# Reading a nanobody interface on a NodB homology domain

One aspartate in a loop of the target meets both a tryptophan and an arginine from the nanobody's CDR3. The target is a NodB homology domain-containing protein from Bacteroidota, and the sequence here may be one domain of it. All structures are computed, and every effect described comes from a computer's assessment of the interface rather than from measurement.

Target sequence: MRTLLIVMLTVFAFSSNAQFKWPNGTKAAVVFTYDDGLDCHLDVAVPQLDEFGLKGTFFCTGNSPSLYNRTEEWRAITTRGHELGNHTLFHPCDGAGRDWVKPEYDLRTYTPEQIVAELKTANTLLKAVDGKTDRSYGYTCSDYVAGGVDFTDSIKNMFVAARCDGPIPEAMNGYKTWKTPSYTSVDPDIKDLIAQVEEAKAKGTIVVFMFHSVGGGYLNTAADVHKKLLQYVSENSDDLYSDSFINVMKYVKENQ

Starting nanobody, the binder: DVQLVESGGGSVQAGGSLRLSCAASGRTLSVLAMAWFRQAPGKEREFVVAIDLIGGGASYADSVKGRFTISVDNAKDTVYLQMNSLKPEDTAVYYCAAGSWPSRRTERYHYWGLGTQVTVSS

Co-folded model of the target and the binder:
Amino acid sequence: MRTLLIVMLTVFAFSSNAQFKWPNGTKAAVVFTYDDGLDCHLDVAVPQLDEFGLKGTFFCTGNSPSLYNRTEEWRAITTRGHELGNHTLFHPCDGAGRDWVKPEYDLRTYTPEQIVAELKTANTLLKAVDGKTDRSYGYTCSDYVAGGVDFTDSIKNMFVAARCDGPIPEAMNGYKTWKTPSYTSVDPDIKDLIAQVEEAKAKGTIVVFMFHSVGGGYLNTAADVHKKLLQYVSENSDDLYSDSFINVMKYVKENQ
Amino acid sequence: DVQLVESGGGSVQAGGSLRLSCAASGRTLSVLAMAWFRQAPGKEREFVVAIDLIGGGASYADSVKGRFTISVDNAKDTVYLQMNSLKPEDTAVYYCAAGSWPSRRTERYHYWGLGTQVTVSS
């Protein structure tokens, strides 16, 4: 009620506390996201997700060799409920202290207009692949500053939500859909990944996993560890809601 | 869920050396970068060094380059800061910070220690 909203300037905060609920009595959300558009995503991650009836989000760089060489396979996964997300064209990052960042792709030398134009072009490329107009974004290196300017506000009309980094949130009220936390790990033990799921469940919130290589490569998660995590989540579907990043974020935005 | 504990601070005369440590404990799997920042009285917190815990690459502030060295304990989420040729200008509280990506910017770190005092007398 609008009169209650005025009198209850705190009602907006209390409405945020009015028991955000995950679907179907589930206690937490679990989201599987994968960066850079790698061959191992198609070869290992997708087959494992499909085996357990789970959905992933693949934040592809537009210049990914896998996206170029295997475009039809990347398209095909989207017909099975997996999402392609925007991870820029060229993977620009803040180059301070990062020798691998080439000068032409250093966010310190971009203008805000350049990053916005790159993201628009990457969305066009992904639309040509999967035919979809709703899109999610994954900040490359979790960087949201270009040319000294936080560009988050400039991209809100282009995306449903944007994945960043950070710890599992304490509550869904105040959840930042434009800089969502995500859990990054290298060579994790299955117990550590399950502990993240259980932390989200205990808090009534969400874990967004940020994977890179699965089954060998950089920032790796072993194939059997990835499979065991998916098995755990699928076997606990009474307690755990899982969908693509974009679908979970649509739910969050509609139910805050 | 991640705790950072600094140690090794103290007083030393100019030209001397100190070795700081920062131990990360708790749920440290997402800790892939660590850094040192410092804050002198009346000044803003200043970047000292960051290290990528995966690749081992480090980036130093110009004011400490060649005098300070960061290193990592191989099996632990612990970093050390060897501080040589100390100057009175190095006097500050030194803070350990941790996050997923190395950065010179404080807002990119999600976990912070309480700090350890370093005092360099002339």

Numbering runs sequentially along each chain, with no antibody scheme. The aspartate is target D165, and its partners are binder W101 and R108. The target has an R108 of its own, always labelled as such. Each round makes substitutions in the parent, the best design up to that point, and is judged against it.

## Contacts with target V145, P167 and V186

Round 1. Binder R105, in CDR3, rests against target V145. What is the expected affinity change for the R105Y variant?

Result: A decrease, and the parent stays. The variant has no reliable modelled placement on the target. Tyrosine could in principle cover a valine too, so the contacts do not explain the drop. Losing a positive charge near acidic target loops may matter in this parent.

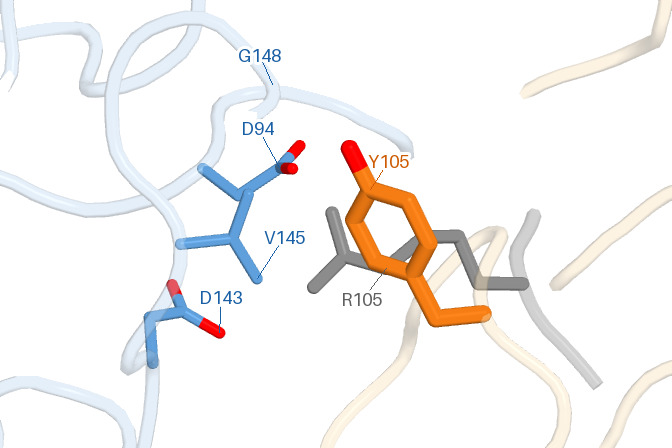
R105Y is shown with target D94, D143, V145 and G148, with the old side chain gray, the new one orange and target residues blue. Dashes in these pictures mark polar contacts in a single prediction; the description keeps to bonds found in a majority of the models.

Round 2. Binder H110, in CDR3, lies on target G166 and P167. What is the predicted effect of H110V on binding?

Result: Negative, so it is dropped. The model cannot place this variant with confidence. Histidine offers a flat ring and polar nitrogens next to target D165, and valine probably cannot replace that combination.

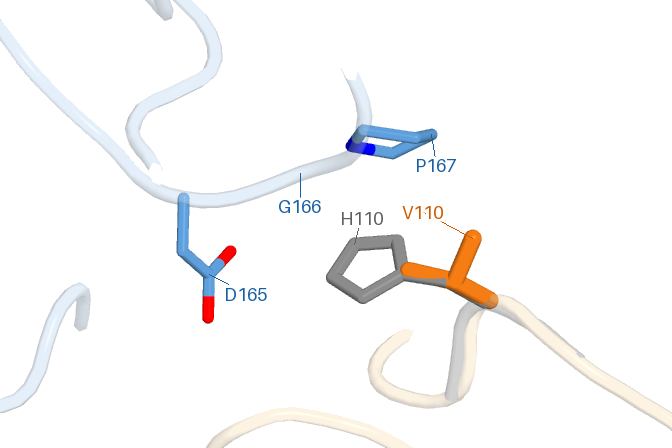
H110V is laid onto the parent's pose beside target D165, G166 and P167.

Round 3. Binder L29, in CDR1, sits against target S185, P188 and D192, while binder I54, in CDR2, touches target V186. Is the L29Y/I54Y variant predicted to retain less affinity than the parent?

Result: Yes, it retains less and is set aside. No dependable binding arrangement emerges. Aromatic rings may fit poorly where smaller aliphatic side chains sat, but neither substitution can be blamed alone.

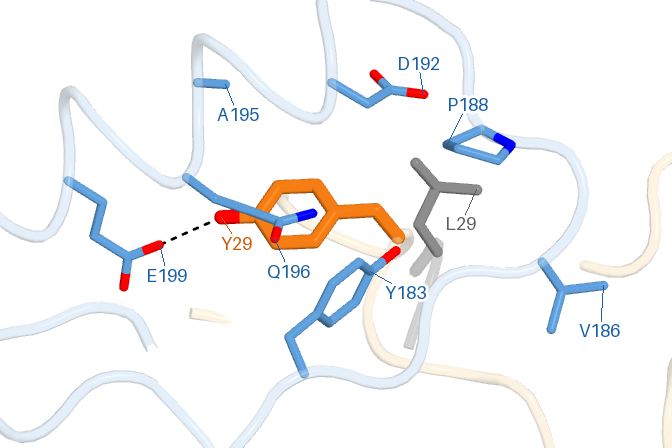
L29Y is shown near target Y183, V186, P188, D192 and Q196.

## CDR3 near the target's aspartates

Round 4. Binder R108, in CDR3, forms salt bridges with target D143 and D165, hydrogen bonds to the backbone of C141 and S142, and lies against S142 and Y144. It is also near the like charge of target R98. Is R108D predicted to be deleterious to binding?

Result: Yes, deleterious, and the arginine stays. The variant's position on the target is uncertain. Aspartate is short, cannot donate those hydrogen bonds and would bring negative charge to an acidic patch, all plausible reasons for the loss.

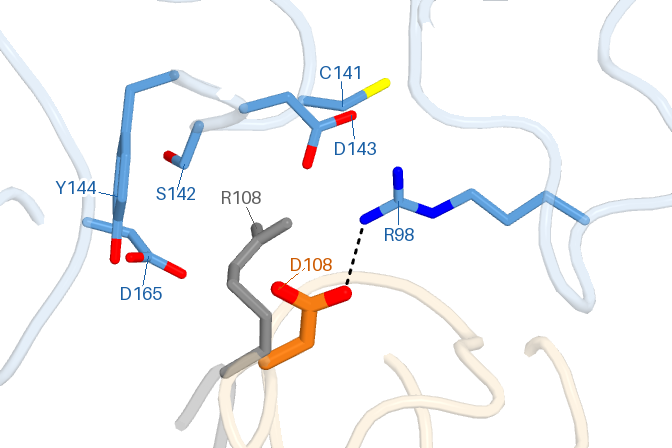
R108D is shown with target R98, C141, S142, D143, Y144 and D165.

Round 5. Binder S100, in CDR3, only grazes target D165 and T184, and binder R108 holds the polar network just described. Briefly: S100N/R108F and predicted binding?

Result: The pair impairs it and is not kept. Again the model finds no convincing arrangement. Phenylalanine has bulk but neither charge nor hydrogen bond donors, which fits a need for arginine's chemistry here. S100N may also contribute.

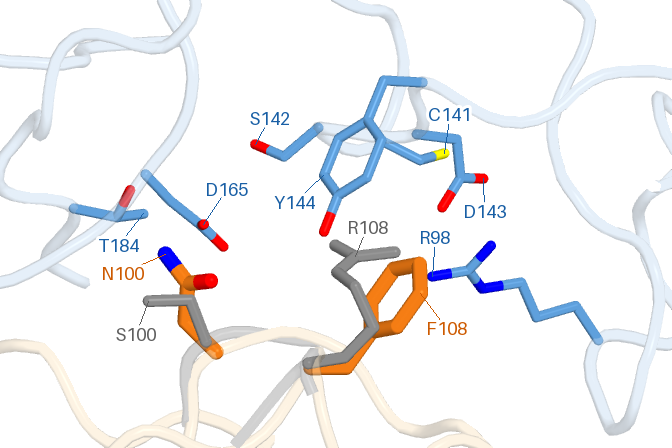
S100N/R108F is laid onto the parent's pose near target S142, D143, Y144, D165 and T184.

Round 6. Binder T106, in CDR3, has no consistent contact with the target. What does T106E do to modelled binding?

Result: It greatly enhances binding, and this variant becomes the parent. E106 makes no consistent contact either, so direct interactions do not explain the gain. An influence on the shape of this arginine-rich loop is one possibility.

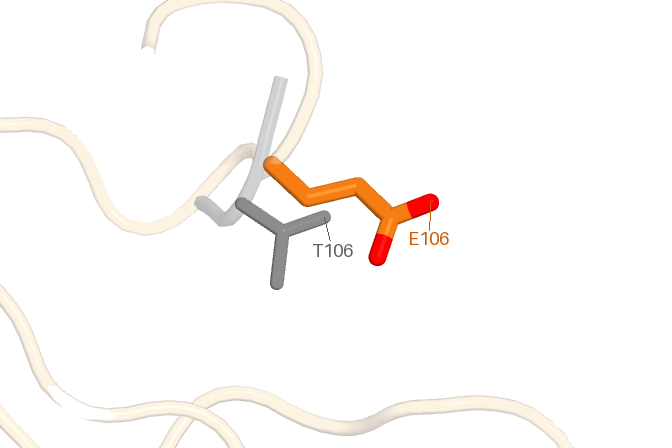
T106E is shown with no target residue close enough to be drawn.

## CDR1 and the CDR3 tryptophan

Round 7. In CDR1, binder L29 still meets target S185, P188 and D192. Binder S30 lies on target Y183 and, in this parent, hydrogen bonds to the backbone of T184. What affinity change is expected for L29F/S30F?

Result: A decrease, so the parent is unchanged. F29 touches target D192 and Q196 but leaves S185 and P188. F30 keeps Y183 but loses the hydrogen bond. The larger rings appear to fit this stretch less closely, although their separate effects are unknown.

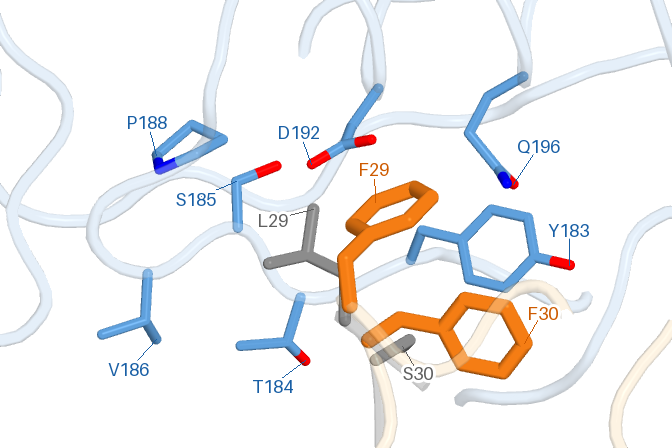
L29F/S30F is shown with target Y183, T184, S185, P188, D192 and Q196.

Round 8. In CDR3, binder W101 hydrogen bonds to target S142 and D165 and presses against D165 and H212. Binder E107 just brushes target Y144. How is W101F/E107Y predicted to affect binding?

Result: Very negatively, and the pair is discarded. No trustworthy model of the complex results. Phenylalanine is smaller than tryptophan and lacks its ring NH, a likely cost at this partly polar site. E107Y also removes a charge and could share responsibility.

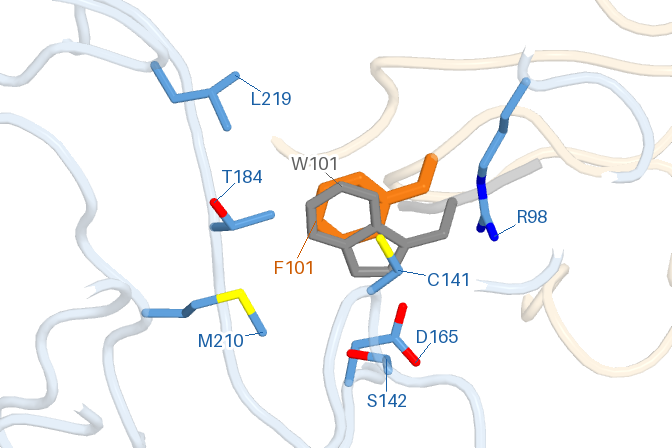
W101F is shown among target C141, S142, D165, T184, M210 and L219.

## The three CDRs along the target's loops

Round 9. Binder R105 still rests on target V145. Is the R105V variant expected to retain less affinity than the parent?

Result: Yes, it retains less and is not carried forward. V105 makes only glancing contact with target Y144 and V145, and binder R104 comes near the like charge of target R108. Valine seems too short to preserve the packing.

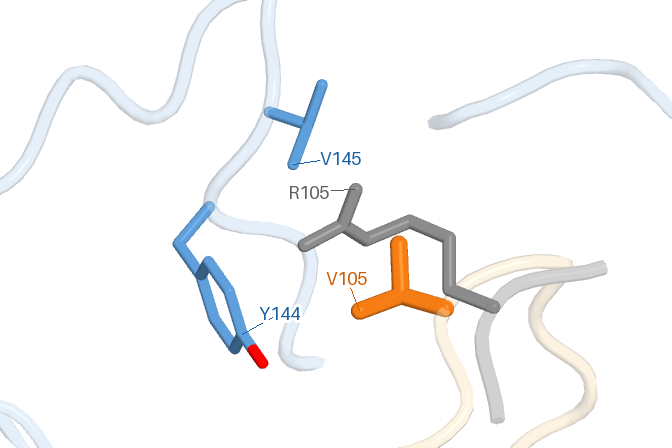
R105V is shown beside target Y144 and V145.

Round 10. Binder S59, in CDR2, lightly touches target A96 and G97, as binder S100 does target D165 and T184. Is S59N/S100R deleterious in the prediction?

Result: Yes, severely, and both serines stay. The variant cannot be positioned reliably. Arginine might seem a good partner for D165, but position 100 may have little room. Both larger residues tried there come with a second substitution, so this remains a conjecture.

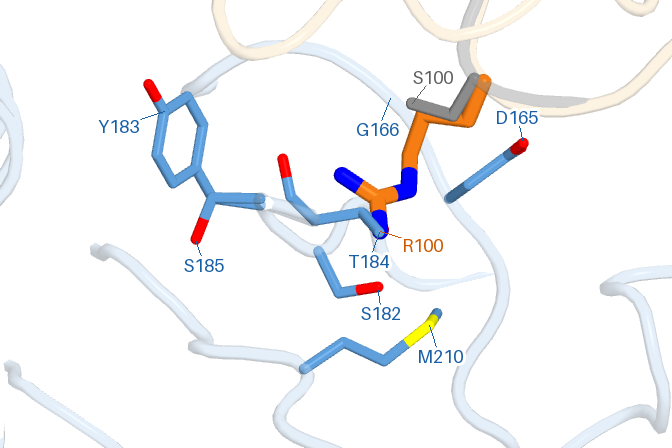
S100R is laid onto the parent's pose near target D165, G166, Y183, T184 and M210.

Round 11. Binder L32, in CDR1, covers target T184 and V186. Briefly: L32S and expected binding?

Result: It impairs binding sharply, and leucine is retained. The model settles on no credible placement. Small, polar serine probably cannot supply the hydrophobic cover that leucine gives these branched side chains.

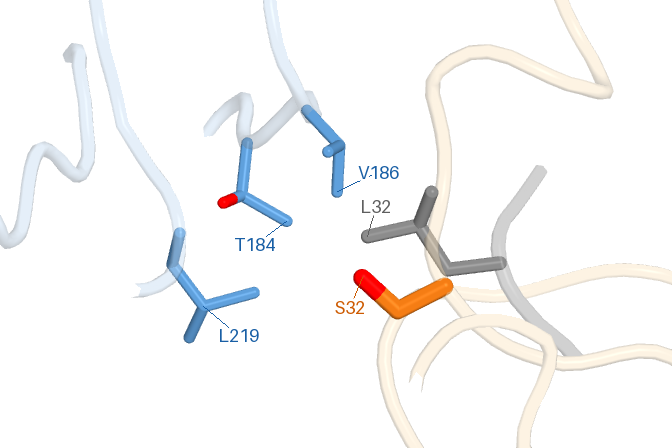
L32S is shown with target T184, V186 and L219.

Round 12. Binder A58, in CDR2, makes no lasting contact with the target. What does A58T do to predicted binding?

Result: It enhances binding and joins T106E in the parent. T58 only skims target G97, which hardly accounts for the gain. The branched side chain might adjust how CDR2 sits.

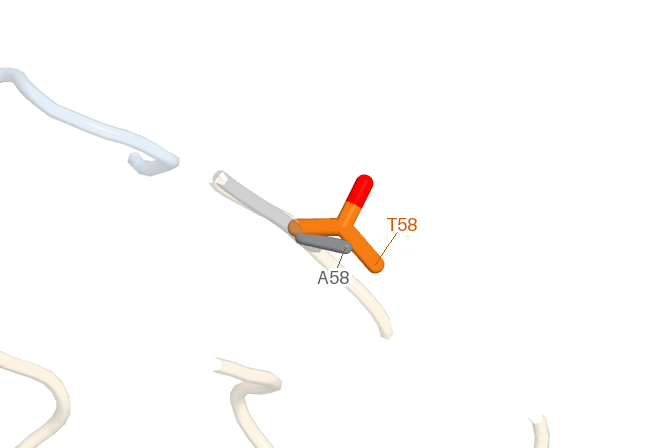
A58T is shown with no target residue near enough to be drawn.

## The loops around target D94 and G166

Round 13. In this parent, binder R105 forms a salt bridge with target D94 as well as resting on V145. What is the expected affinity change for R105S?

Result: A large decrease, so the parent stands. S105 has no persistent target contact. Binder P102 now leans on target R98, but binder R108 comes near that same positive residue, and binder W101 loses its hydrogen bond to target D165. Serine apparently lacks the reach to replace either of arginine's interactions.

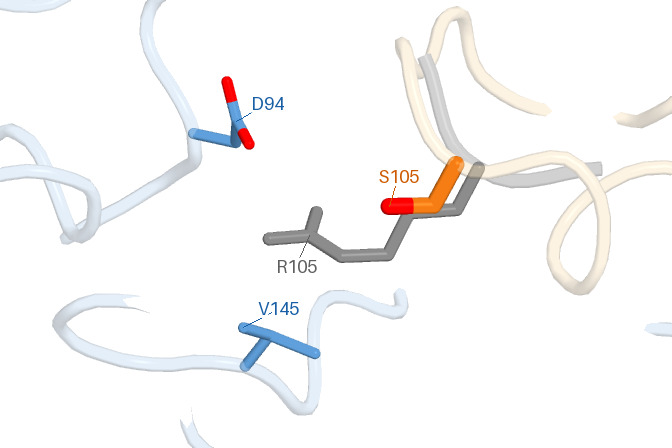
R105S is shown with target D94 and V145.

Round 14. Binder P102, in CDR3, makes a backbone hydrogen bond to target R98, while binder R105 engages target D94 and V145. What is the predicted effect of P102I/R105Y on binding?

Result: Strongly positive, and this variant becomes the parent. I102 keeps the backbone bond and adds packing against target G97 and R98. Y105 stays on target V145, and binder R104 takes up a salt bridge with target D94. Binder W101 gains contact with target T184 and L219, though it loses its hydrogen bond to D165.

Replacing proline may let the loop settle differently, with R104 supplying the charge that position 105 gives up. R105Y alone lowers predicted binding in round 1, so its value seems to depend on context. That earlier parent also lacks T106E and A58T, and P102I is never tested alone, so the credit belongs to the pair.

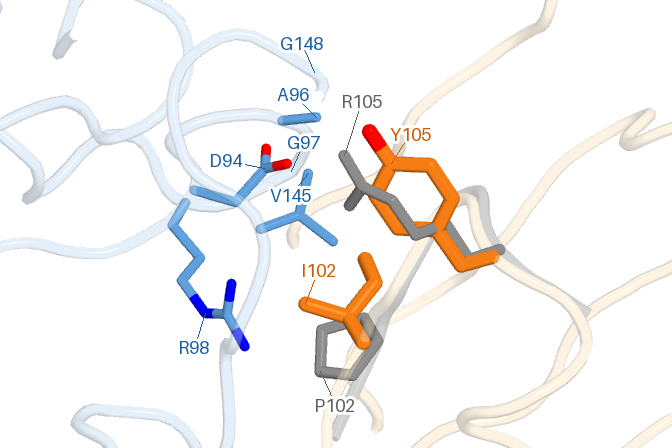
P102I/R105Y is shown with target D94, A96, G97, R98 and V145.

Round 15. Binder S30 lies on target Y183. Binder H110 lies on target G166 and P167 and now hydrogen bonds to D165. Is S30P/H110F predicted to retain less affinity than the parent?

Result: Yes, it retains less and is dropped. F110 packs against target D165, G166 and P167 but cannot form the hydrogen bond. P30 leaves target Y183 and only grazes T184 and Q196.

Elsewhere in CDR1, binder L29 trades target S185 and P188 for Y183, binder L32 gains target T184, and binder R27 loses its salt bridge with target E199. Either this shift or the missing histidine bond could underlie the decline.

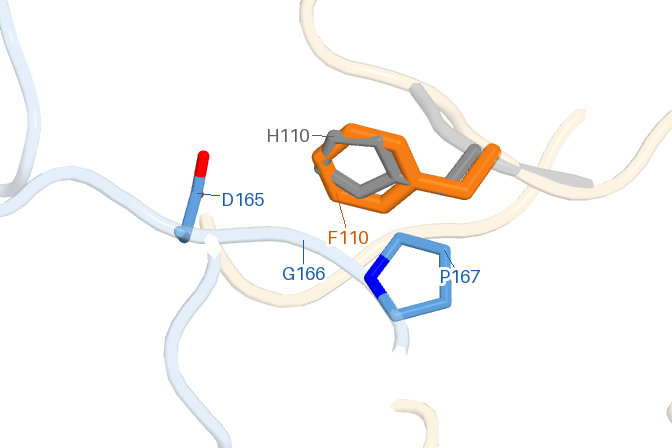
H110F is shown against target D165, G166 and P167.

## The whole interface

The best design overall comes from round 14 and carries A58T/P102I/R105Y/T106E. It is predicted to bind far better than the starting nanobody, and its interface is modelled with confidence.

Final sequence: DVQLVESGGGSVQAGGSLRLSCAASGRTLSVLAMAWFRQAPGKEREFVVAIDLIGGGTSYADSVKGRFTISVDNAKDTVYLQMNSLKPEDTAVYYCAAGSWISRYEERYHYWGLGTQVTVSS

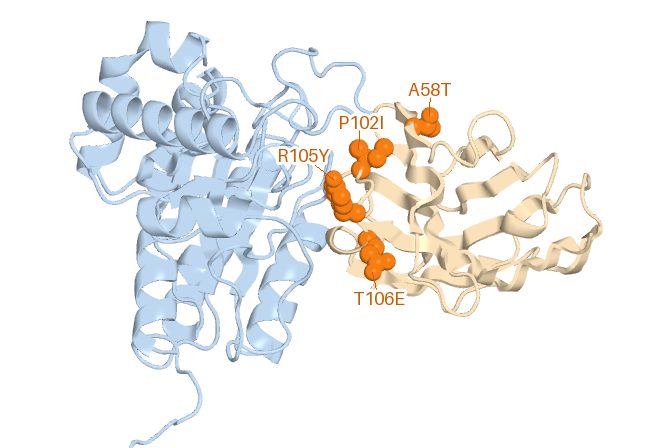
The final complex is shown with the target pale blue, the binder pale orange and the side chains that differ from the start as orange spheres.

The predictions favor a CDR3 that combines polar anchors with close packing. Binder R108 supplies positive charge to target D143 and D165 and hydrogen bonds to the C141 and S142 backbone. Binder W101 offers a large ring that hydrogen bonds to target S142 and packs against D165, T184, M210, H212 and L219. Binder H110 provides a polar ring for target D165, G166 and P167.

Near target D94, G97, R98 and V145, the favored combination is a hydrophobic binder I102, a positive R104 and a tyrosine at 105. Binder E106 and T58 are favored too, for reasons their contacts do not reveal. On the other side, the models favor aliphatic residues at binder positions 29, 32 and 54 against target P188 and V186, with binder S30 beside target Y183 and binder R27 paired with target E199.

The predictions argue most directly against aspartate at binder position 108, serine at 32, valine at 110 and short side chains at 105. With less certainty, because the evidence comes from paired substitutions, they also discourage aromatics at 29, 30, 54 and 108, proline at 30, larger residues at 59 and 100, tyrosine at 107, and rings that cannot hydrogen bond at 101 and 110.